Side-chain variants of an antibody Fv against a bacterial ATP synthase subunit

An aspartate in a short loop between two strands is the landmark of this site, which lies on a bacterial ATP synthase F1 complex delta/epsilon subunit N-terminal domain-containing protein. The binder is an antibody Fv, with each chain numbered sequentially. All structures and all gains, losses and ties here are computed rather than measured.

Target sequence: MIIKLVLPYRTILDQPVDKISAPGTEGHFQVLPRHIDVVWSLQPGIMTLTSDNLETYYAIQRGTLVKEGDTVYVSTLQAVKGESLEKLHQTLSENYQQQDEREKKANDVLVKLETDTIRRFMEIES

Starting Fv: VH: QVQLVQSGAEVKKPGASVKVSCKAFGYTFTDYNMHWVRQAPGQGLEWVGWIDLGNGQTRYAQKFQGRVTMTRDTSISTAYMELSRLRSDDTAVYYCARQGIEYSTGMDSWGQGTMVTVSS VL: DIQMTQSPSSVSASVGDRVTIACQASQYISSFLNWYQQRPGKAPQLLIYKASNLQSGVPSRFSGSGSGTDFTLTINSLQPEDFATYYCQQSYSRRLTFGGGTKLEIK

A model of the two together, with the target as the first chain:
Amino acid sequence: MIIKLVLPYRTILDQPVDKISAPGTEGHFQVLPRHIDVVWSLQPGIMTLTSDNLETYYAIQRGTLVKEGDTVYVSTLQAVKGESLEKLHQTLSENYQQQDEREKKANDVLVKLETDTIRRFMEIES
Amino acid sequence: QVQLVQSGAEVKKPGASVKVSCKAFGYTFTDYNMHWVRQAPGQGLEWVGWIDLGNGQTRYAQKFQGRVTMTRDTSISTAYMELSRLRSDDTAVYYCARQGIEYSTGMDSWGQGTMVTVSS
Amino acid sequence: DIQMTQSPSSVSASVGDRVTIACQASQYISSFLNWYQQRPGKAPQLLIYKASNLQSGVPSRFSGSGSGTDFTLTINSLQPEDFATYYCQQSYSRRLTFGGGTKLEIK
């Protein structure tokens, strides 16, 4: 299974992964290689990537997860790799919850990014 | 400009240990993985292992498991590889090599190599 | 572990020739394959990453192709500085493996 972690202006991950654990708006969920194709909304939280029994952690912002076959696209406004869960929770509280005019602009960008990601998924499948 | 500078050549007796250092310049040290790759005289490249310089996680090739330890000191941007219980077939040039944040970018910068000679 | 098999193990060629080097993985690796050049007495240098992407500063006479298990490195119009050993390396597994190498010699 491949993860592609996409920000508004670049892709920052494009790599093999065995399991993805992500903060959905309906609760935390896991994606495995044989999981059915899905679209899930993400809330700010910690995404955990497992590969060869090693875990890596990312604090992510609001976004969308799209699984299409063997590829999982995670589109989010911001993502930060962390050394530990404790440090990432602090990063999440301080950096991702701060919102004013930046939030409005970021939401507009996020809507476009999500729309482009979903459209790509639908066009590729058609 | 990215640069990796390794410690100098070493001569060791069988049964000893060696610790090779790799100092990084020109980039944010903790954002990358560091690999160690060796090459015996006249032979091909052999992957020894890697360390995530940010979180300290390691993965070693099976043949080195139990004899190799990879560490880092983030305060001086330096990675280390220690190989214990040396044998004559551990004689090789040992390279450090940086892998980018994206796993798919390959090892894009290499140290100059450190010759380790193990002889009676 | 994923075994990488390179062929040929050596090749003699002349300046201006086209050379093709093959690399085969023991199992599916998608496009997670890199190519390195090593000149005598020097550290290896990245040529191609993710099967087909040229590293910055690499001449366009180098190209890579393949996906799954079968990959090729092609050098068009061989130059004197291209006489070196070439290695493939998979990064699909967290335990990386190199191919055995292909030595390119001047005829």
């Amino acid at each position: 299974m491949i993860i592609k972690l996409v920000l508004p202006y670049r892709t920052i991950l494009d790599q093999p992964v065995d399991k993805i654990s992500a903060p959905g708006t309906e609760g935390h969920f896991q994606v495995l290689p044989r999981h059915i194709d899905v679209v899930w909304s993400l809330q700010p939280g910690i995404m955990t990537l497992t590969s060869d029994n090693l875990e890596t952690y990312y604090a992510i912002q609001r976004g969308t997860l799209v699984k299409e076959g063997d590829t999982v696209y995670v589109s989010t406004l911001q993502a930060v790799k962390g050394e530990s869960l404790e440090k990432l929770h602090q990063t999440l509280s301080e950096n991702y919850q701060q919102q004013d005019e930046r939030e409005k602009k970021a939401n507009d960008v996020l809507v476009k990014l999500e729309t482009d990601t979903i459209r790509r998924f639908m066009e590729i499948e058609s | 400009q990215v640069q990796l500078v390794q410690s100098g050549a070493e001569v060791k007796k069988p049964g000893a240990s060696v610790k090779v250092s790799c100092k990084a310049f020109g980039y944010t040290f903790t954002d990358y993985n560091m690999h160690w790759v060796r090459q015996a005289p006249g032979q091909g490249l052999e992957w020894v292992g890697w360390i995530d310089l940010g979180n300290g996680q390691t993965r070693y090739a099976q043949k080195f498991q139990g004899r190799v330890t990879m560490t880092r000191d983030t305060s001086i941007s330096t990675a280390y590889m220690e190989l214990s219980r040396l044998r004559s077939d551990d004689t090789a040039v040992y390279y450090c090599a940086r892998q980018g944040i994206e796993y798919s970018t390959g090892m894009d910068s290499w140290g100059q190599g450190t010759m380790v000679t193990v002889s009676s | 572990d994923i075994q990488m098999t390179q062929s040929p193990s050596s090749v003699s060629a002349s300046v201006g020739d086209r050379v093709t080097i093959a690399c085969q993985a023991s199992q599916y690796i998608s496009s997670f394959l890199n190519w390195y050049q090593q000149r005598p007495g020097k550290a290896p240098q990245l040529l191609i990453y993710k099967a087909s992407n040229l590293q910055s500063g690499v001449p366009s006479r180098f190209s890579g192709s393949g996906s799954g298990t079968d990959f090729t490195l092609t050098i068009n119009s061989l130059q004197p500085e291209d006489f070196a050993t070439y290695y493939c390396q998979q990064s699909y597994s967290r335990r990386l493996t190199f191919g055995g190498g292909t030595k390119l010699e001047i005829k």

The landmark is target Asp52, approached by VH Arg59 and VL Arg94. Elsewhere, CDR-H3 and VL cover the target strand from Asp14 to Pro16, and CDR-H2 reaches target Lys81. Each design is made from the baseline, the best sequence so far, and compared with it.

Design 1. For VH arginine 59 to histidine, the predicted change in binding is a large decrease. The arginine hydrogen-bonds to the backbone of target Asp52 and lies against that residue and target Leu54. The variant cannot be placed reliably on the target, but a shorter, mostly neutral histidine plausibly lacks the reach and charge this acidic loop favors. The baseline stands.

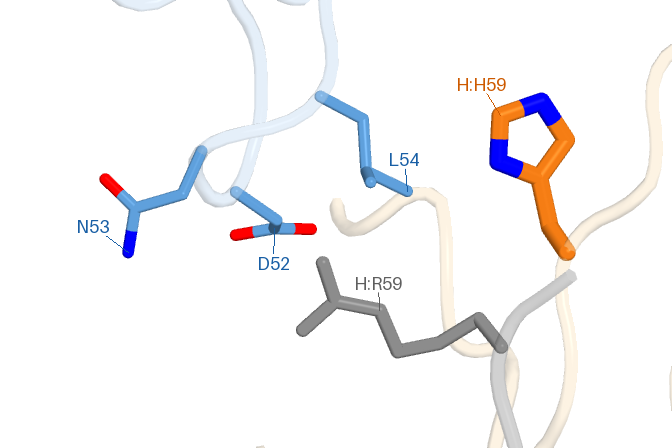
VH arginine 59 to histidine, with the old side chain gray, the new one orange, and target Asp52, Asn53 and Leu54 blue. Here and below, any dashes link polar atoms that lie close in one sampled model; the text counts only contacts that most of the models share.

Design 2. With VH glycine 54 to leucine, predicted binding is far better. Glycine only grazes target Glu83, whereas leucine rests against both Lys81 and Glu83 of the target. Long charged side chains have hydrocarbon stems, and covering them probably outweighs the loss of packing between VL Arg94 and target Ser51. This design becomes the baseline.

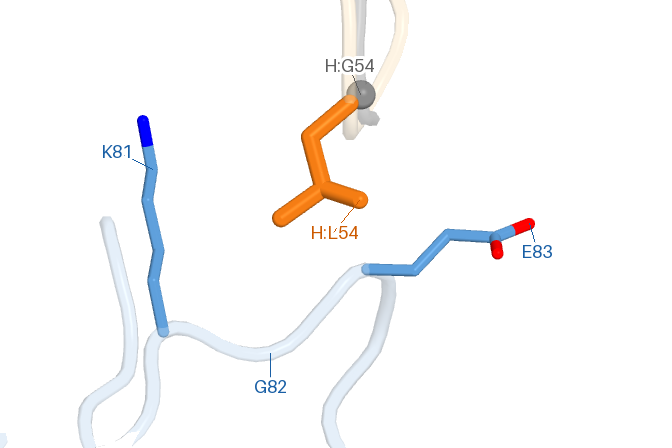
VH glycine 54 to leucine, beside target Lys81, Gly82 and Glu83.

Design 3. VH tyrosine 103 to phenylalanine is expected to leave affinity about the same. Either CDR-H3 ring lies against target Gln15, suggesting that the hydroxyl contributes little. The phenylalanine backbone gains a hydrogen bond to that glutamine, and VH Ser104 gains one to the backbone of target Asp14, without evident benefit. The mutation is not kept.

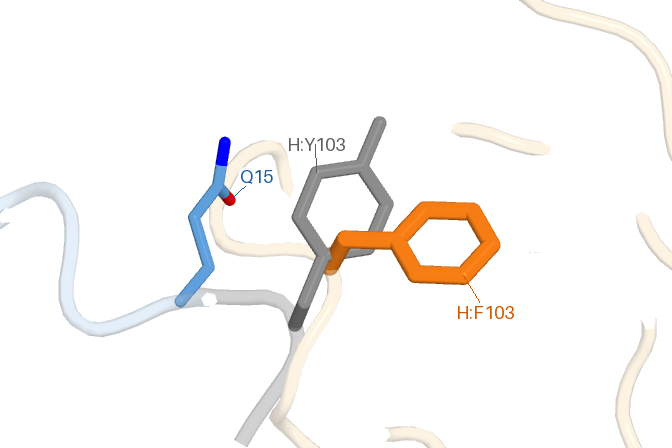
VH tyrosine 103 to phenylalanine, beside target Gln15.

Design 4. Set against the baseline, VH glutamine 57 to arginine with VH isoleucine 101 to leucine is far inferior in predicted binding. Arg57 retains the hydrogen bond to the backbone of target Glu55, but its packing shifts there from target Leu54. In CDR-H3, Leu101 loses a faint contact with target Ile12. Contacts increase around target Ser51 and Asp52, so the size of the drop is not readily explained. Neither mutation is kept.

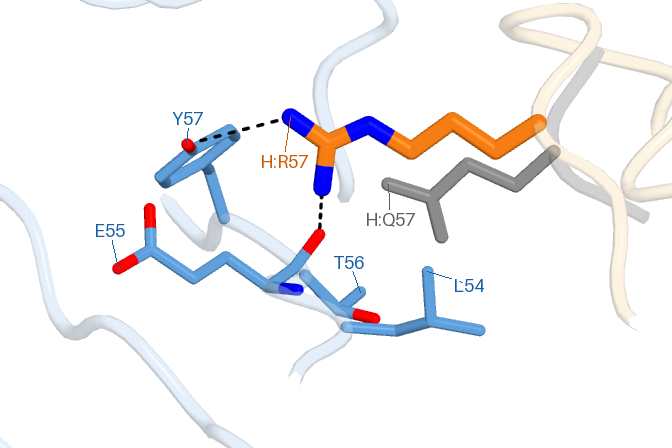
VH glutamine 57 to arginine, beside target Leu54, Glu55, Thr56 and Tyr57.

Design 5. For VH leucine 54 to glycine, threonine 58 to valine, arginine 59 to lysine and tyrosine 103 to phenylalanine, the computed effect on binding is a large decrease. No dependable complex emerges. Reverting VH position 54 undoes an earlier gain, and lysine may not reproduce the backbone hydrogen bond and salt bridge that the baseline arginine makes with target Asp52. Phe103 is neutral alone, and Thr58 only skims target Leu54. The baseline is unchanged.

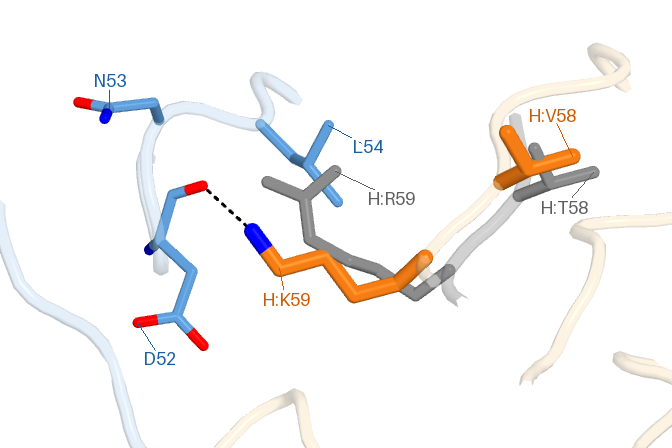
VH arginine 59 to lysine and threonine 58 to valine, near target Asp52, Asn53 and Leu54.

Design 6. Under VH asparagine 33 to glutamine, leucine 54 to alanine and tyrosine 103 to proline, plus VL phenylalanine 32 to arginine, modelled binding is far worse. The variant's placement is uncertain. In the baseline, VL Phe32 in CDR-L1 covers target Ile2, Asp14, Gln15 and Pro16, a surface that may suit a flat ring better than a flexible cation. Alanine also shortens a useful side chain, and proline may distort CDR-H3, so no single cause can be assigned. All are discarded.

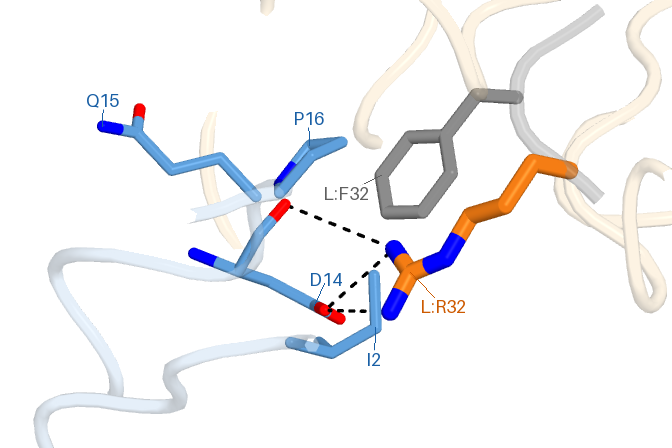
VL phenylalanine 32 to arginine, beside target Ile2, Asp14, Gln15 and Pro16.

Design 7. VH tryptophan 50 to valine is expected to lower affinity. The indole in CDR-H2 leans on target Leu54, while valine makes no persistent target contact. Valine is hydrophobic too, so the likely problem is its short reach. Tryptophan stays.

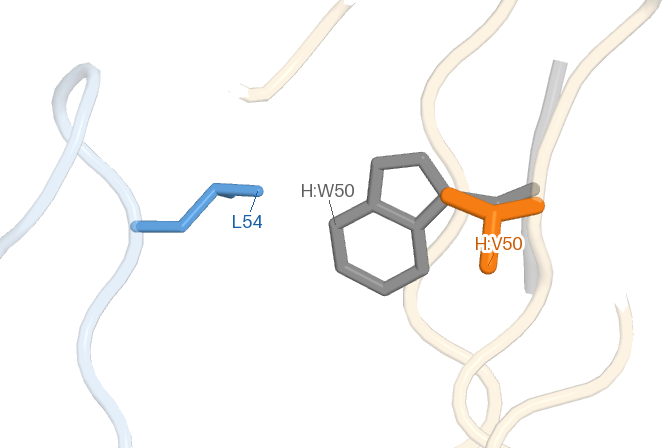
VH tryptophan 50 to valine, beside target Leu54.

Design 8. Compared with the baseline, VH glutamine 57 to asparagine with VH arginine 59 to asparagine gives inferior predicted binding. Asn57 preserves the glutamine's contacts, but Asn59 no longer engages target Asp52 or Leu54, and VH Trp50 also parts from that leucine. This points to position 59, although the mutations are not tested separately. The baseline holds.

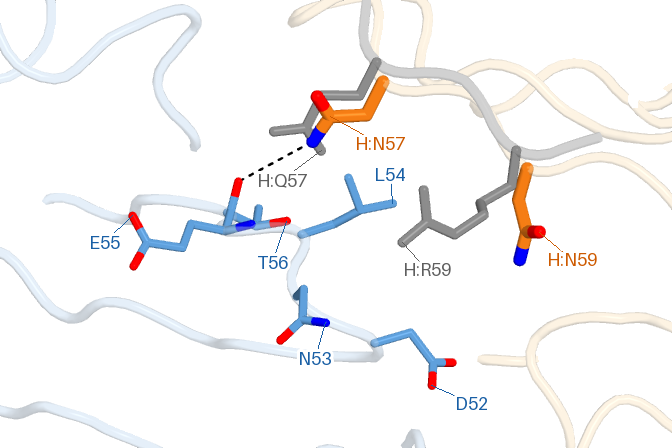
VH glutamine 57 and arginine 59 each to asparagine, along target Asp52 through Thr56.

Design 9. For VL arginine 94 to aspartate, the prediction is a large decrease in binding. This CDR-L3 arginine hydrogen-bonds to target Ser51 and lies against target Asp52. The variant yields no trustworthy arrangement, but repulsion between neighboring carboxylates is a reasonable inference. Arginine is retained.

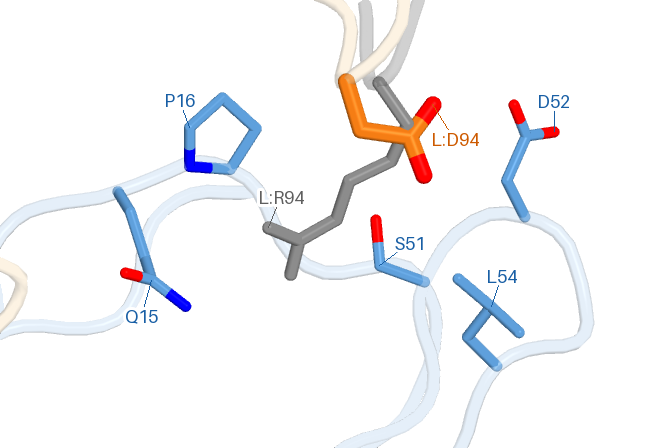
VL arginine 94 to aspartate, near target Gln15, Pro16, Ser51, Asp52 and Leu54.

Design 10. With VH asparagine 33 to tyrosine, glutamate 102 to aspartate and tyrosine 103 to glutamine, plus VL serine 91 to asparagine, predicted binding is better. Where Glu102 touches target Ile12, the shorter Asp102 settles against target Leu13 and Asp14 and hydrogen-bonds to the latter's backbone. Gln103 contacts target Pro16 as well as Gln15, and VH Ile101 now meets target Lys81. Tyr33 only brushes that lysine, and VL Asn91 has no lasting contact. A closer CDR-H3 fit may explain the gain, though no mutation is isolated. All four enter the baseline.

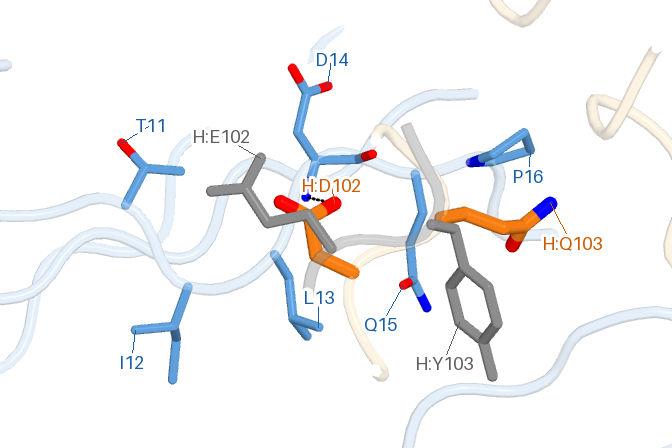
VH glutamate 102 to aspartate and tyrosine 103 to glutamine, along target Thr11 through Pro16.

Design 11. Together, VH arginine 59 to isoleucine, isoleucine 101 to tyrosine, glutamine 103 to tyrosine and serine 104 to arginine are expected to lower affinity sharply. Ile59 still touches target Leu54 but cannot form the polar bonds to target Asp52, and VL Arg94 loses its hydrogen bond to target Ser51. CDR-H3 also rearranges: Tyr101 gives up target Leu13, Tyr103 shifts to target Asp14, and Arg104 takes over target Gln15 and Pro16. Either region could be responsible, and nothing is carried forward.

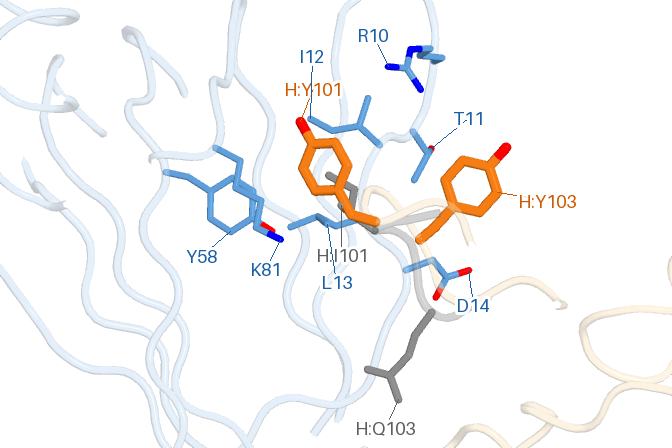
VH isoleucine 101 and glutamine 103 each to tyrosine, near target Arg10 through Asp14, Tyr58 and Lys81.

Design 12. Against the baseline, VH serine 104 to aspartate with VL tyrosine 92 to leucine is far inferior in computed binding. Ser104 sits against target Asp14, sharing a backbone hydrogen bond, while Tyr92 rests on target Pro16. The variant has no reliable structure. Crowding two acids together and removing a ring from beside a proline are both plausible costs. Both mutations are dropped.

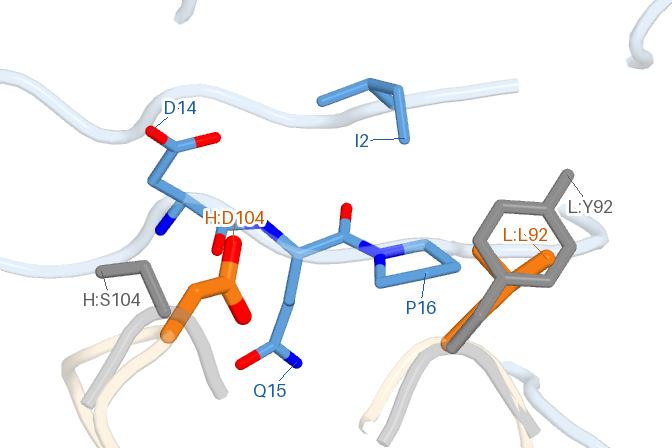
VL tyrosine 92 to leucine and VH serine 104 to aspartate, overlaid on the baseline complex near target Ile2, Asp14, Gln15 and Pro16.

Design 13. For VH threonine 58 to phenylalanine with VL asparagine 91 back to serine, the predicted change in binding is an increase. VH position 58 hardly reaches target Leu54 before or after, and VL position 91 remains without a steady partner, so direct contacts do not explain the gain. The effect may be indirect, since VH Ser104 gains packing with target Gln15 and VL Lys50 gains a hydrogen bond to the backbone of target Asp14. Both mutations join the baseline.

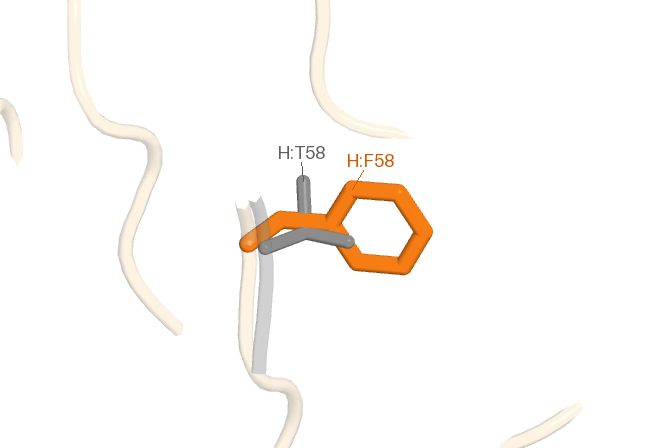
VH threonine 58 to phenylalanine, with no target residue close enough to be drawn.

Design 14. Under VH arginine 59 to histidine and aspartate 102 to tryptophan, modelled binding is far worse. Tryptophan spreads over target Ile12, Leu13, Tyr58 and Ala79 through Lys81, but leaves target Asp14. Histidine scarcely reaches target Asp52 and Leu54, and VH Leu54, Gln57 and Ile101 each lose some packing. Because His59 alone is damaging in design 1, it may account for the drop, and the tryptophan's own effect remains unknown. Neither is kept.

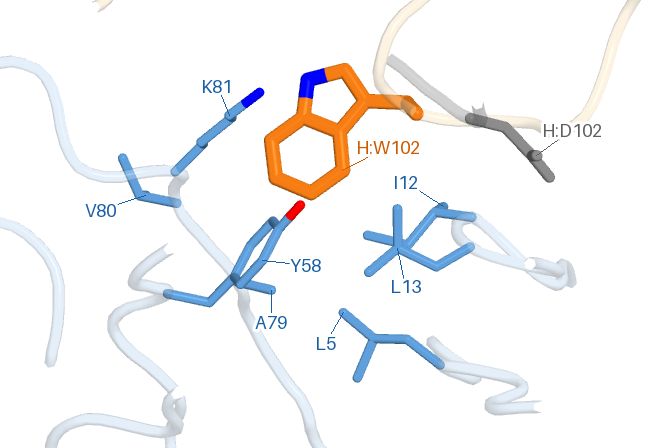
VH aspartate 102 to tryptophan, with the baseline binder overlaid on the new complex, near target Leu5, Ile12, Leu13, Tyr58 and Ala79 through Lys81.

Design 13 is the best overall, with a confidently modelled interface and predicted binding far better than that of the start. It carries VH Tyr33, Leu54, Phe58, Asp102 and Gln103 with the starting VL.

Final Fv: VH: QVQLVQSGAEVKKPGASVKVSCKAFGYTFTDYYMHWVRQAPGQGLEWVGWIDLLNGQFRYAQKFQGRVTMTRDTSISTAYMELSRLRSDDTAVYYCARQGIDQSTGMDSWGQGTMVTVSS VL: DIQMTQSPSSVSASVGDRVTIACQASQYISSFLNWYQQRPGKAPQLLIYKASNLQSGVPSRFSGSGSGTDFTLTINSLQPEDFATYYCQQSYSRRLTFGGGTKLEIK

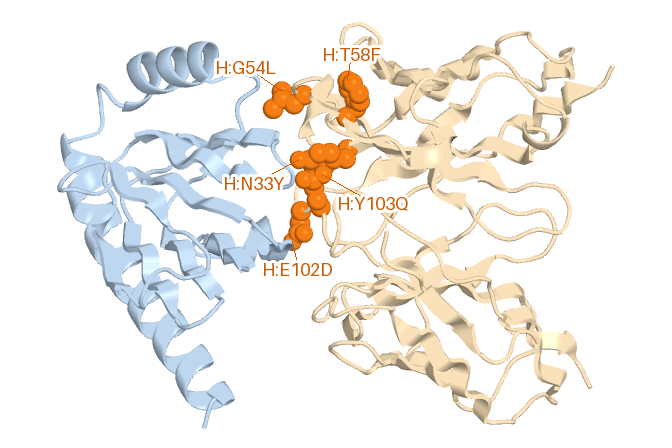
The whole final complex, with the target pale blue, the binder pale orange and side chains that differ from the start as orange spheres.

The predictions favor a binder that engages three parts of this target. At the target Asp52 loop, they favor long, positive hydrogen-bond donors, VH Arg59 and VL Arg94, with the large VH Trp50 and the polar VH Gln57 against neighboring target Leu54. Around target Lys81, they favor the aliphatic bulk of VH Leu54, accompanied in the final model by packing from VH Ile101, a salt bridge from VH Asp52 and a hydrogen bond from VH Tyr33. Along target Leu13 to Pro16, the favored design combines polar VH Asp102, Gln103 and Ser104 with the rings of VL Phe32 and Tyr92 and a salt bridge from VL Lys50, though the evidence there comes mostly from grouped mutations.

The predictions argue against replacing VH Arg59, shrinking VH Trp50 or Leu54, and putting an acid at VL position 94 or, less certainly, VH position 104. They also suggest that a broad new contact patch need not repay the loss of well-placed polar bonds.